An arginine projects from a helix of the target, a transmembrane protein from Alphaproteobacteria, placing a positive charge in a site rich in hydrophobic side chains. The binder is a 79-residue minibinder with an opening loop and two helices.

Target sequence: MTIMSFPESQLWDLINDGRDRMSLEQRRLWDAICVPPQEWTLATFGSFWVVAMIGSYVIYYNHLEDGFARSHWNQLGVIDRYGSEQSELEDEVQRQISRIAIGYDPGPHSGPPIAGEY

Starting binder: GEFVRQYQRFERTRPATPEEIALDKVVEKAAENEIKFHAKLTAEAKAAGNKKMEKRFRDSRDDWIELLEQTRELLAAAQ

Folding the sequences together gives this model.
């Protein structure tokens, strides 16, 4: 039995297109936090491509939702949160810029602010 | 992937705008935090005997140190 991962060539198209949409400042942060794409596991959902790491966060592509998402991580290789944000890559980079500036992650969903973690 | 090739030294060929300066300060703060974060991970990997992860986290720390130096140069030039 073969578990089909999202094709890496299509992932690179998404990464390159996202980087092309970034502002200069977004690109500067992106270039610092991006990692060679690597598949991490998320509970029973399977594997997703992690493309960036900043502190206790990863940015990954959720091919089931056709969008990028972010998650905390506590164990290397394990994504903790299923994200259905359907974000563009530059939007996830901007969320990290904003989190650093204000000291908490307001999130895409309603709820009380949570103080930023490092 | 070729992470190092994508991580080129940033150069500004015109005076920074106020918005660019504000973002440089955000990047400076991020780099300071990342250095501490990766130093902690390096120490934990070393204590666990995990040489591969120790090297990976140390290299990440060093990349953030370089970015911090670059960012501080940009901020100093924009004063």
């Amino acid at each position: 039995m073969t578990i089909m991962s999202f094709p890496e060539s299509q992932l690179w198209d998404l990464i390159n297109d996202g980087r092309d949409r970034m502002s200069l400042e977004q690109r500067r942060l992106w270039d610092a936090i991006c990692v060679p794409p690597q598949e991490w596991t998320l509970a029973t959902f399977g594997s997703f491509w992690v493309v960036a790491m900043i502190g206790s966060y990863v940015i990954y592509y959720n091919h089931l939702e056709d969008g990028f998402a972010r998650s905390h991580w506590n164990q290397l290789g394990v994504i903790d949160r299923y994200g259905s944000e359907q974000s563009e890559l530059e939007d996830e980079v901007q969320r990290q810029i904003s989190r650093i500036a204000i000291g908490y992650d307001p999130g895409p969903h309603s709820g009380p602010p949570i103080a930023g973690e490092y | 992937g070729e992470f190092v090739r994508q991580y080129q030294r940033f150069e500004r060929t015109r005076p920074a705008t106020p918005e660019e300066i504000a973002l440089d300060k955000v990047v400076e703060k991020a780099a300071e935090n990342e250095i501490k974060f990766h130093a902690k991970l390096t120490a934990e990997a070393k204590a666990a005997g995990n040489k591969k992860m120790e090297k990976r986290f140390r290299d990440s720390r060093d990349d953030w140190i370089e970015l911090l130096e670059q960012t501080r140069e940009l901020l100093a030039a924009a004063q």

All structures and binding changes here are computed predictions, and none is confirmed by measurement. Mutations are always in the binder, and each mutant is built from and compared with the reference, the best design so far.

Problem: A30, in the binder's first helix, rests against target I100. How does A30->F fare against the reference?

Solution: It is predicted to fare about equally, so alanine stays. The ring also reaches target I54, but the binder shifts, gaining some contacts and losing others, which may cancel out.

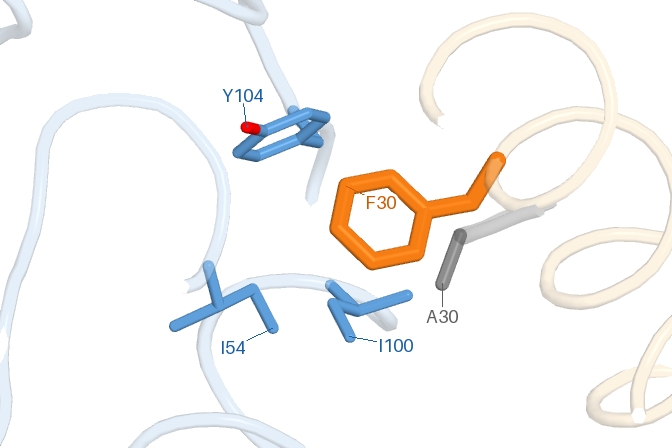
A30->F near target I54, I100 and Y104, with the old side chain gray, the new one orange and target residues blue. In every panel, a dashed line is a polar contact in that particular model; some don't hold up in repeat predictions, and the text doesn't count them.

Problem: Binder V26, a turn earlier, touches target I97, I100 and A101. What is the expected binding outcome of V26->Y?

Solution: Probably greatly diminished binding. No reliable bound arrangement emerges, perhaps because tyrosine is too bulky to sit comfortably against this target helix.

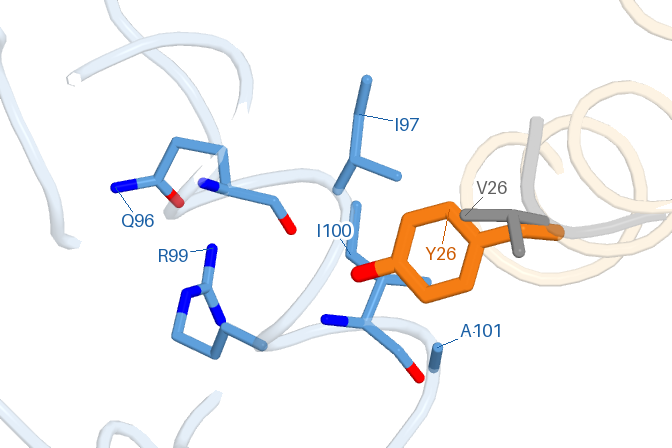
V26->Y overlaid on the reference pose, beside target I97, I100 and A101.

Problem: T71, in the binder's second helix, touches and hydrogen-bonds to the target's arginine, R28. What would you expect T71->K to do to binding?

Solution: It is predicted to weaken it sharply, and the binder cannot be placed with confidence. Lysine removes the hydroxyl, and its positive charge plausibly repels the arginine.

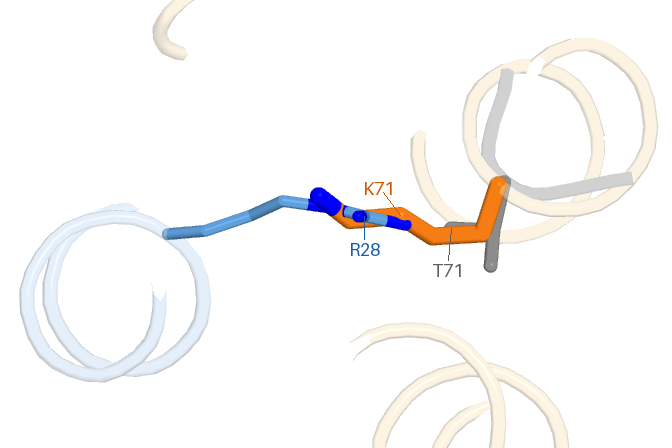
T71->K overlaid on the reference pose, beside target R28.

Problem: In the first helix, binder E20 lies near the like-charged target E25. Binder E34 touches target I54 and hydrogen-bonds to target Y118 and the G55 backbone. How does E20->K with E34->P fare?

Solution: Far worse in the prediction, with no dependable pose. Proline probably disturbs the helix and forfeits those hydrogen bonds, but neither mutation is tested alone.

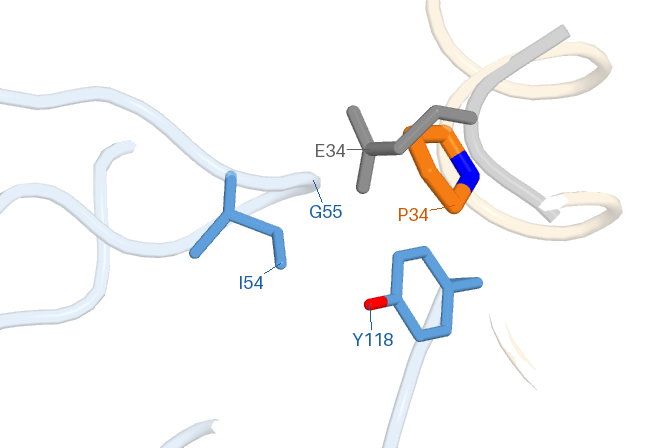
E34->P overlaid on the reference pose, beside target I54, G55 and Y118.

Problem: What is the expected outcome of E34->V, which replaces the same glutamate facing target I54, G55 and Y118?

Solution: Diminished binding is predicted, and the placement is again uncertain. Valine's side chain cannot form hydrogen bonds, which suggests that the glutamate's polar contacts matter.

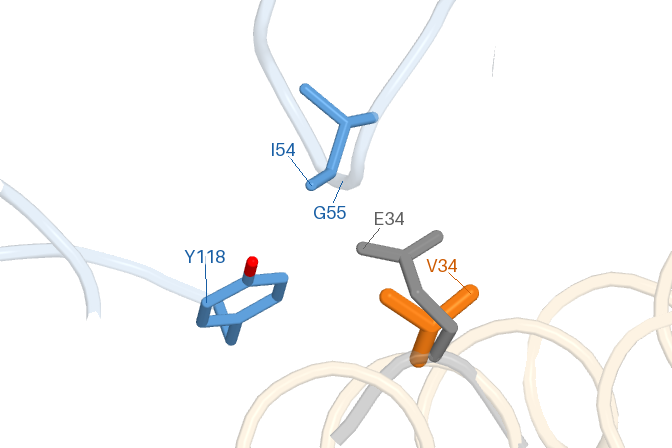
E34->V overlaid on the reference pose, beside target I54, G55 and Y118.

Problem: Return to binder V26, against target I97, I100 and A101. What might V26->A do to binding, if anything?

Solution: It is predicted to strengthen it greatly, and this mutant becomes the reference. Alanine touches only target I100, and the binder shifts so that its L23 leaves target E25 for I97 and A101. A small, helix-friendly residue seems to let the leucine find hydrophobic partners.

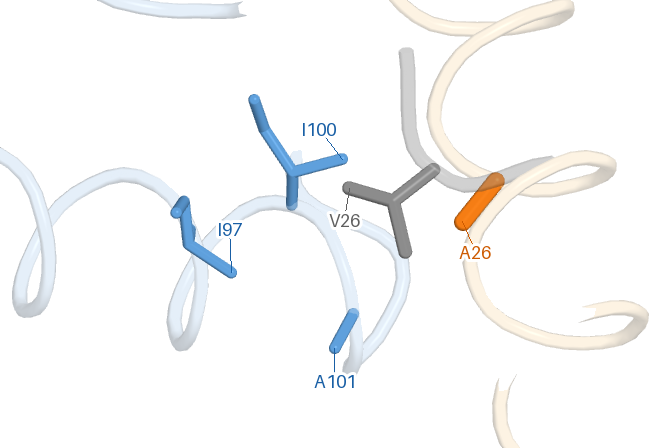
V26->A with target I97, I100 and A101.

Problem: Q8, in the binder's loop, touches target L24 and shares a backbone hydrogen bond with target D31. Binder H38, in the first helix, has no steady target contact. How does Q8->T with H38->F fare?

Solution: It is predicted to fare better, and both mutations are carried forward. T8 keeps the backbone bond, adds hydrogen bonds to target R19 and D31, and lies against target R27 and R28. F38 meets target M53. Either the polar network or the hydrophobic contact could be responsible, or both.

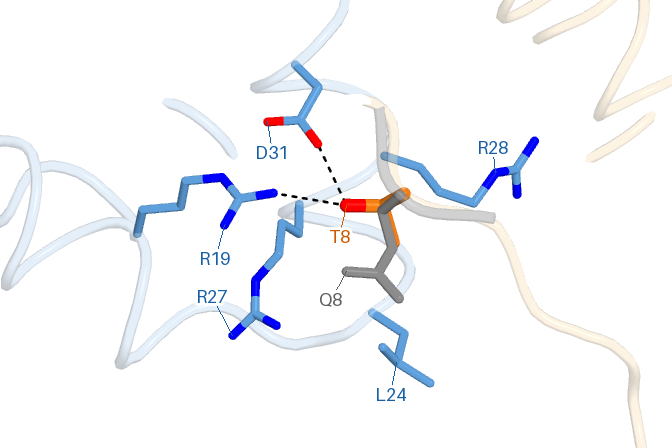
Q8->T with target R19, L24, R27, R28 and D31.

Problem: Binder R56, in the second helix, leans on target P36. What is the expected outcome of R56->L?

Solution: Probably little change in binding, so arginine stays. Leucine touches target V35 as well as P36, suggesting that nonpolar contact serves here with or without a charge.

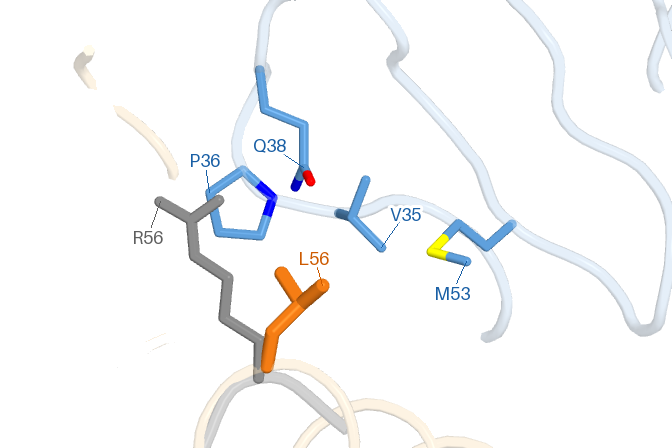
R56->L with target V35, P36, Q38 and M53.

Problem: Binder A26 sits against target I100. What would you expect A26->L to do to binding?

Solution: The prediction is a large weakening. Leucine touches target E25, I97 and I100, but with the binder in a different pose. Its bulk probably disrupts the fit that alanine allows.

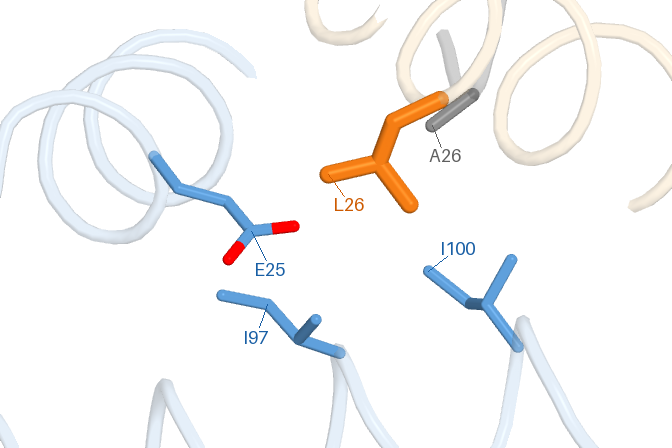
A26->L with target E25, I97 and I100, the earlier binder overlaid on the new pose.

Problem: F3, in the binder's loop, nestles against target W12, C34, V35 and P36. How does F3->Y fare?

Solution: About equally in the prediction, and phenylalanine stays. Tyrosine keeps the same partners, with minor changes elsewhere, so the shared aromatic ring likely does the work.

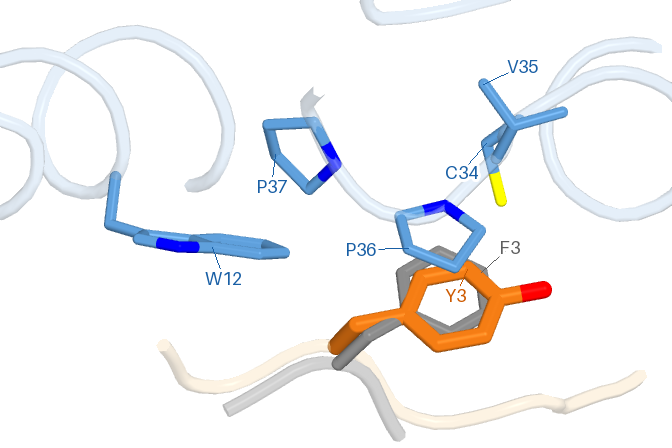
F3->Y with target W12, C34, V35 and P36.

Problem: What is the expected binding outcome of A26->P, at the alanine facing target I100?

Solution: Greatly diminished binding is predicted. Proline touches target I100 and A101, but binder L23 loses A101, and binder G1 and T8 lose contacts with target W12 and R28, respectively. Although compact, proline lacks a backbone amide hydrogen and may distort the helix.

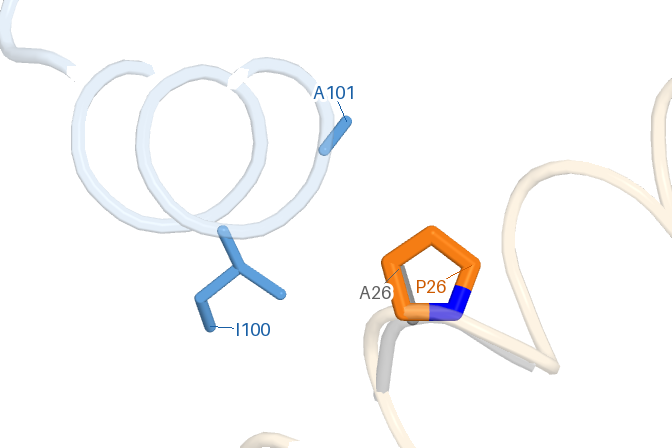
A26->P with target I100 and A101.

Problem: Binder E2, in the loop, only grazes target W12. What would E2->K do to binding, if anything?

Solution: It is expected to do next to nothing, and the reference stands. Lysine also just brushes W12, so charge seems unimportant here. Binder N33 and E34 lose contacts with target P106 and Y104 at no evident cost.

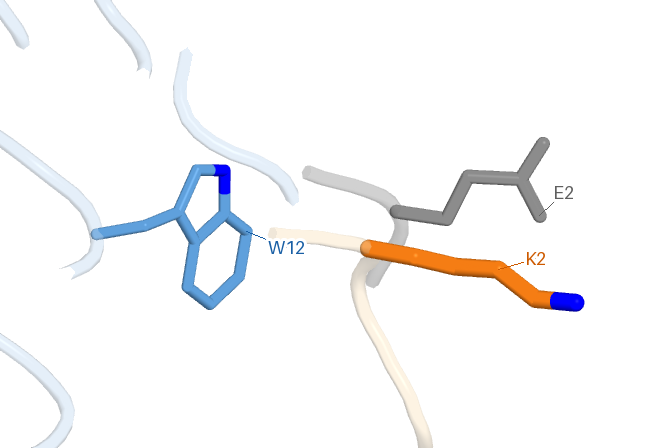
E2->K with target W12.

Problem: Binder L23 touches target I97 and A101, while binder L67, in the second helix, touches target R28 and A32. How does L23->V with L67->Q fare?

Solution: It is predicted to fare far worse. V23 scarcely reaches target A101, while Q67 keeps target A32 and hydrogen-bonds to the backbone of target R28. Lost hydrophobic contact is a likely cause, though neither mutation can be singled out.

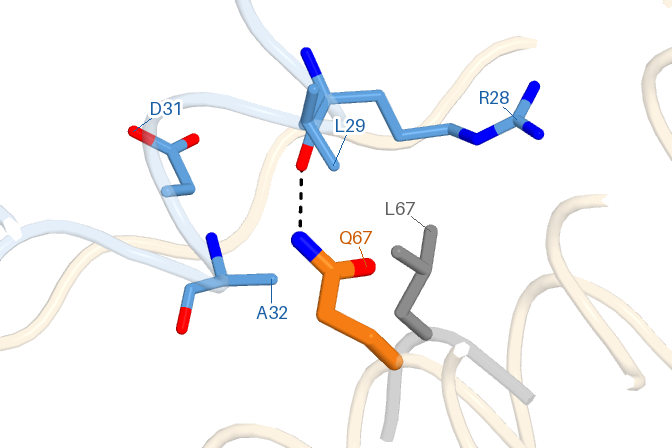
L67->Q with target R28, L29, D31 and A32.

Problem: F10, in the binder's loop, lies across target L24, E25 and R28. What is the expected outcome of F10->E?

Solution: Probably about unchanged binding, so it is not kept. Glutamate forms a salt bridge with target R27 and a backbone hydrogen bond with target R28, which may offset the lost ring contacts.

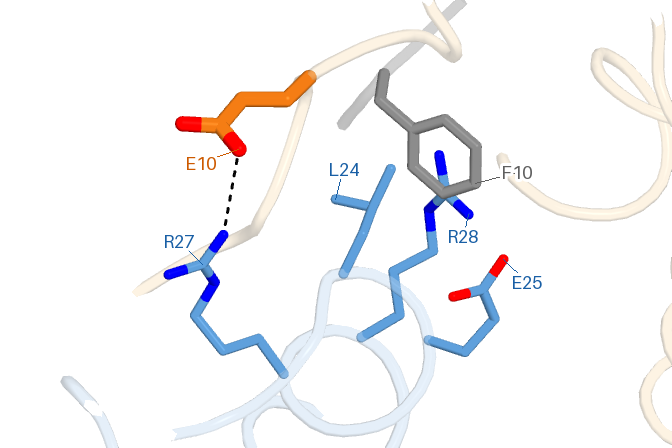
F10->E with target L24, E25, R27 and R28.

Problem: Take the same ring, against target L24, E25 and R28. What would you expect F10->L to do to binding?

Solution: It is predicted to strengthen it, and this mutant becomes the reference. Leucine touches only target L24. A smaller hydrophobic side chain may fit more easily, but the contacts alone do not explain the gain.

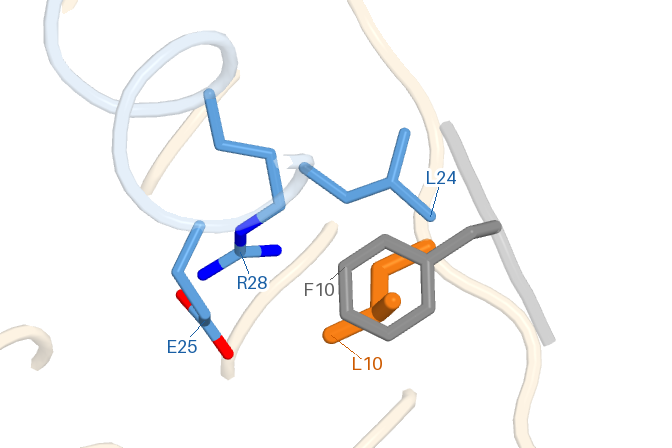
F10->L with target L24, E25 and R28.

Problem: Binder A26 still rests on target I100. How does A26->Y fare against this reference?

Solution: It is predicted to fare worse. Tyrosine touches target I100 and A101, and further contacts appear elsewhere. These additions do not explain the decline, though it fits a preference for a small residue here.

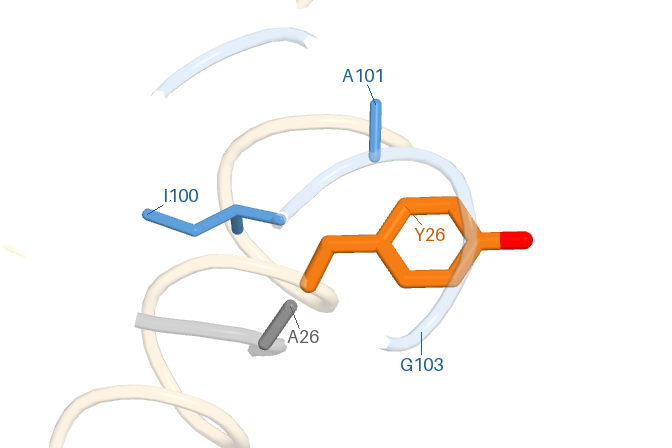
A26->Y with target I100, A101 and G103.

The best design overall carries Q8->T, F10->L, V26->A and H38->F, and is predicted to bind far better than the start, with a confidently modelled interface.

Final binder: GEFVRQYTRLERTRPATPEEIALDKAVEKAAENEIKFFAKLTAEAKAAGNKKMEKRFRDSRDDWIELLEQTRELLAAAQ

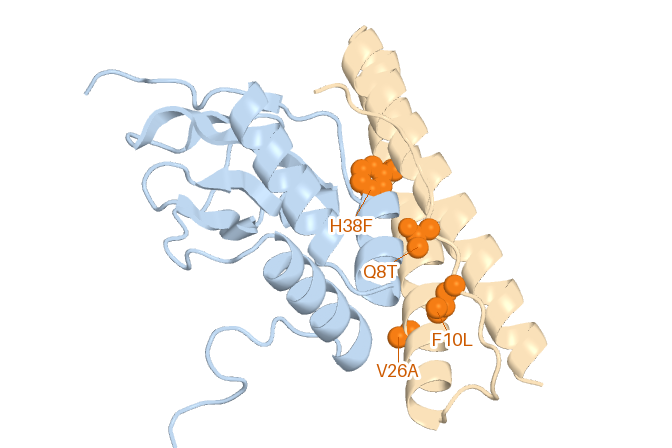
The final complex, with the target pale blue, the binder pale orange and side chains that differ from the start as orange spheres.

The predictions favor a small, helix-friendly alanine at binder position 26 against target I100, with binder L23 reaching target I97 and A101. They favor hydrogen-bonding side chains at binder E34 and T71, facing the target's G55 backbone and R28. In the loop, they favor leucine at position 10 beside target L24 and accept either phenylalanine or tyrosine at position 3. Binder T8, bonded to target R19 and D31, and binder F38, against target M53, are favored as a pair. Binder F37, F57 and W64 add hydrophobic contact in the model, though no mutant tests them.

The predictions argue against larger side chains or proline at binder position 26, valine at 34, lysine at 71 beside the target's arginine, and replacing the leucines at 23 and 67 together with valine and glutamine.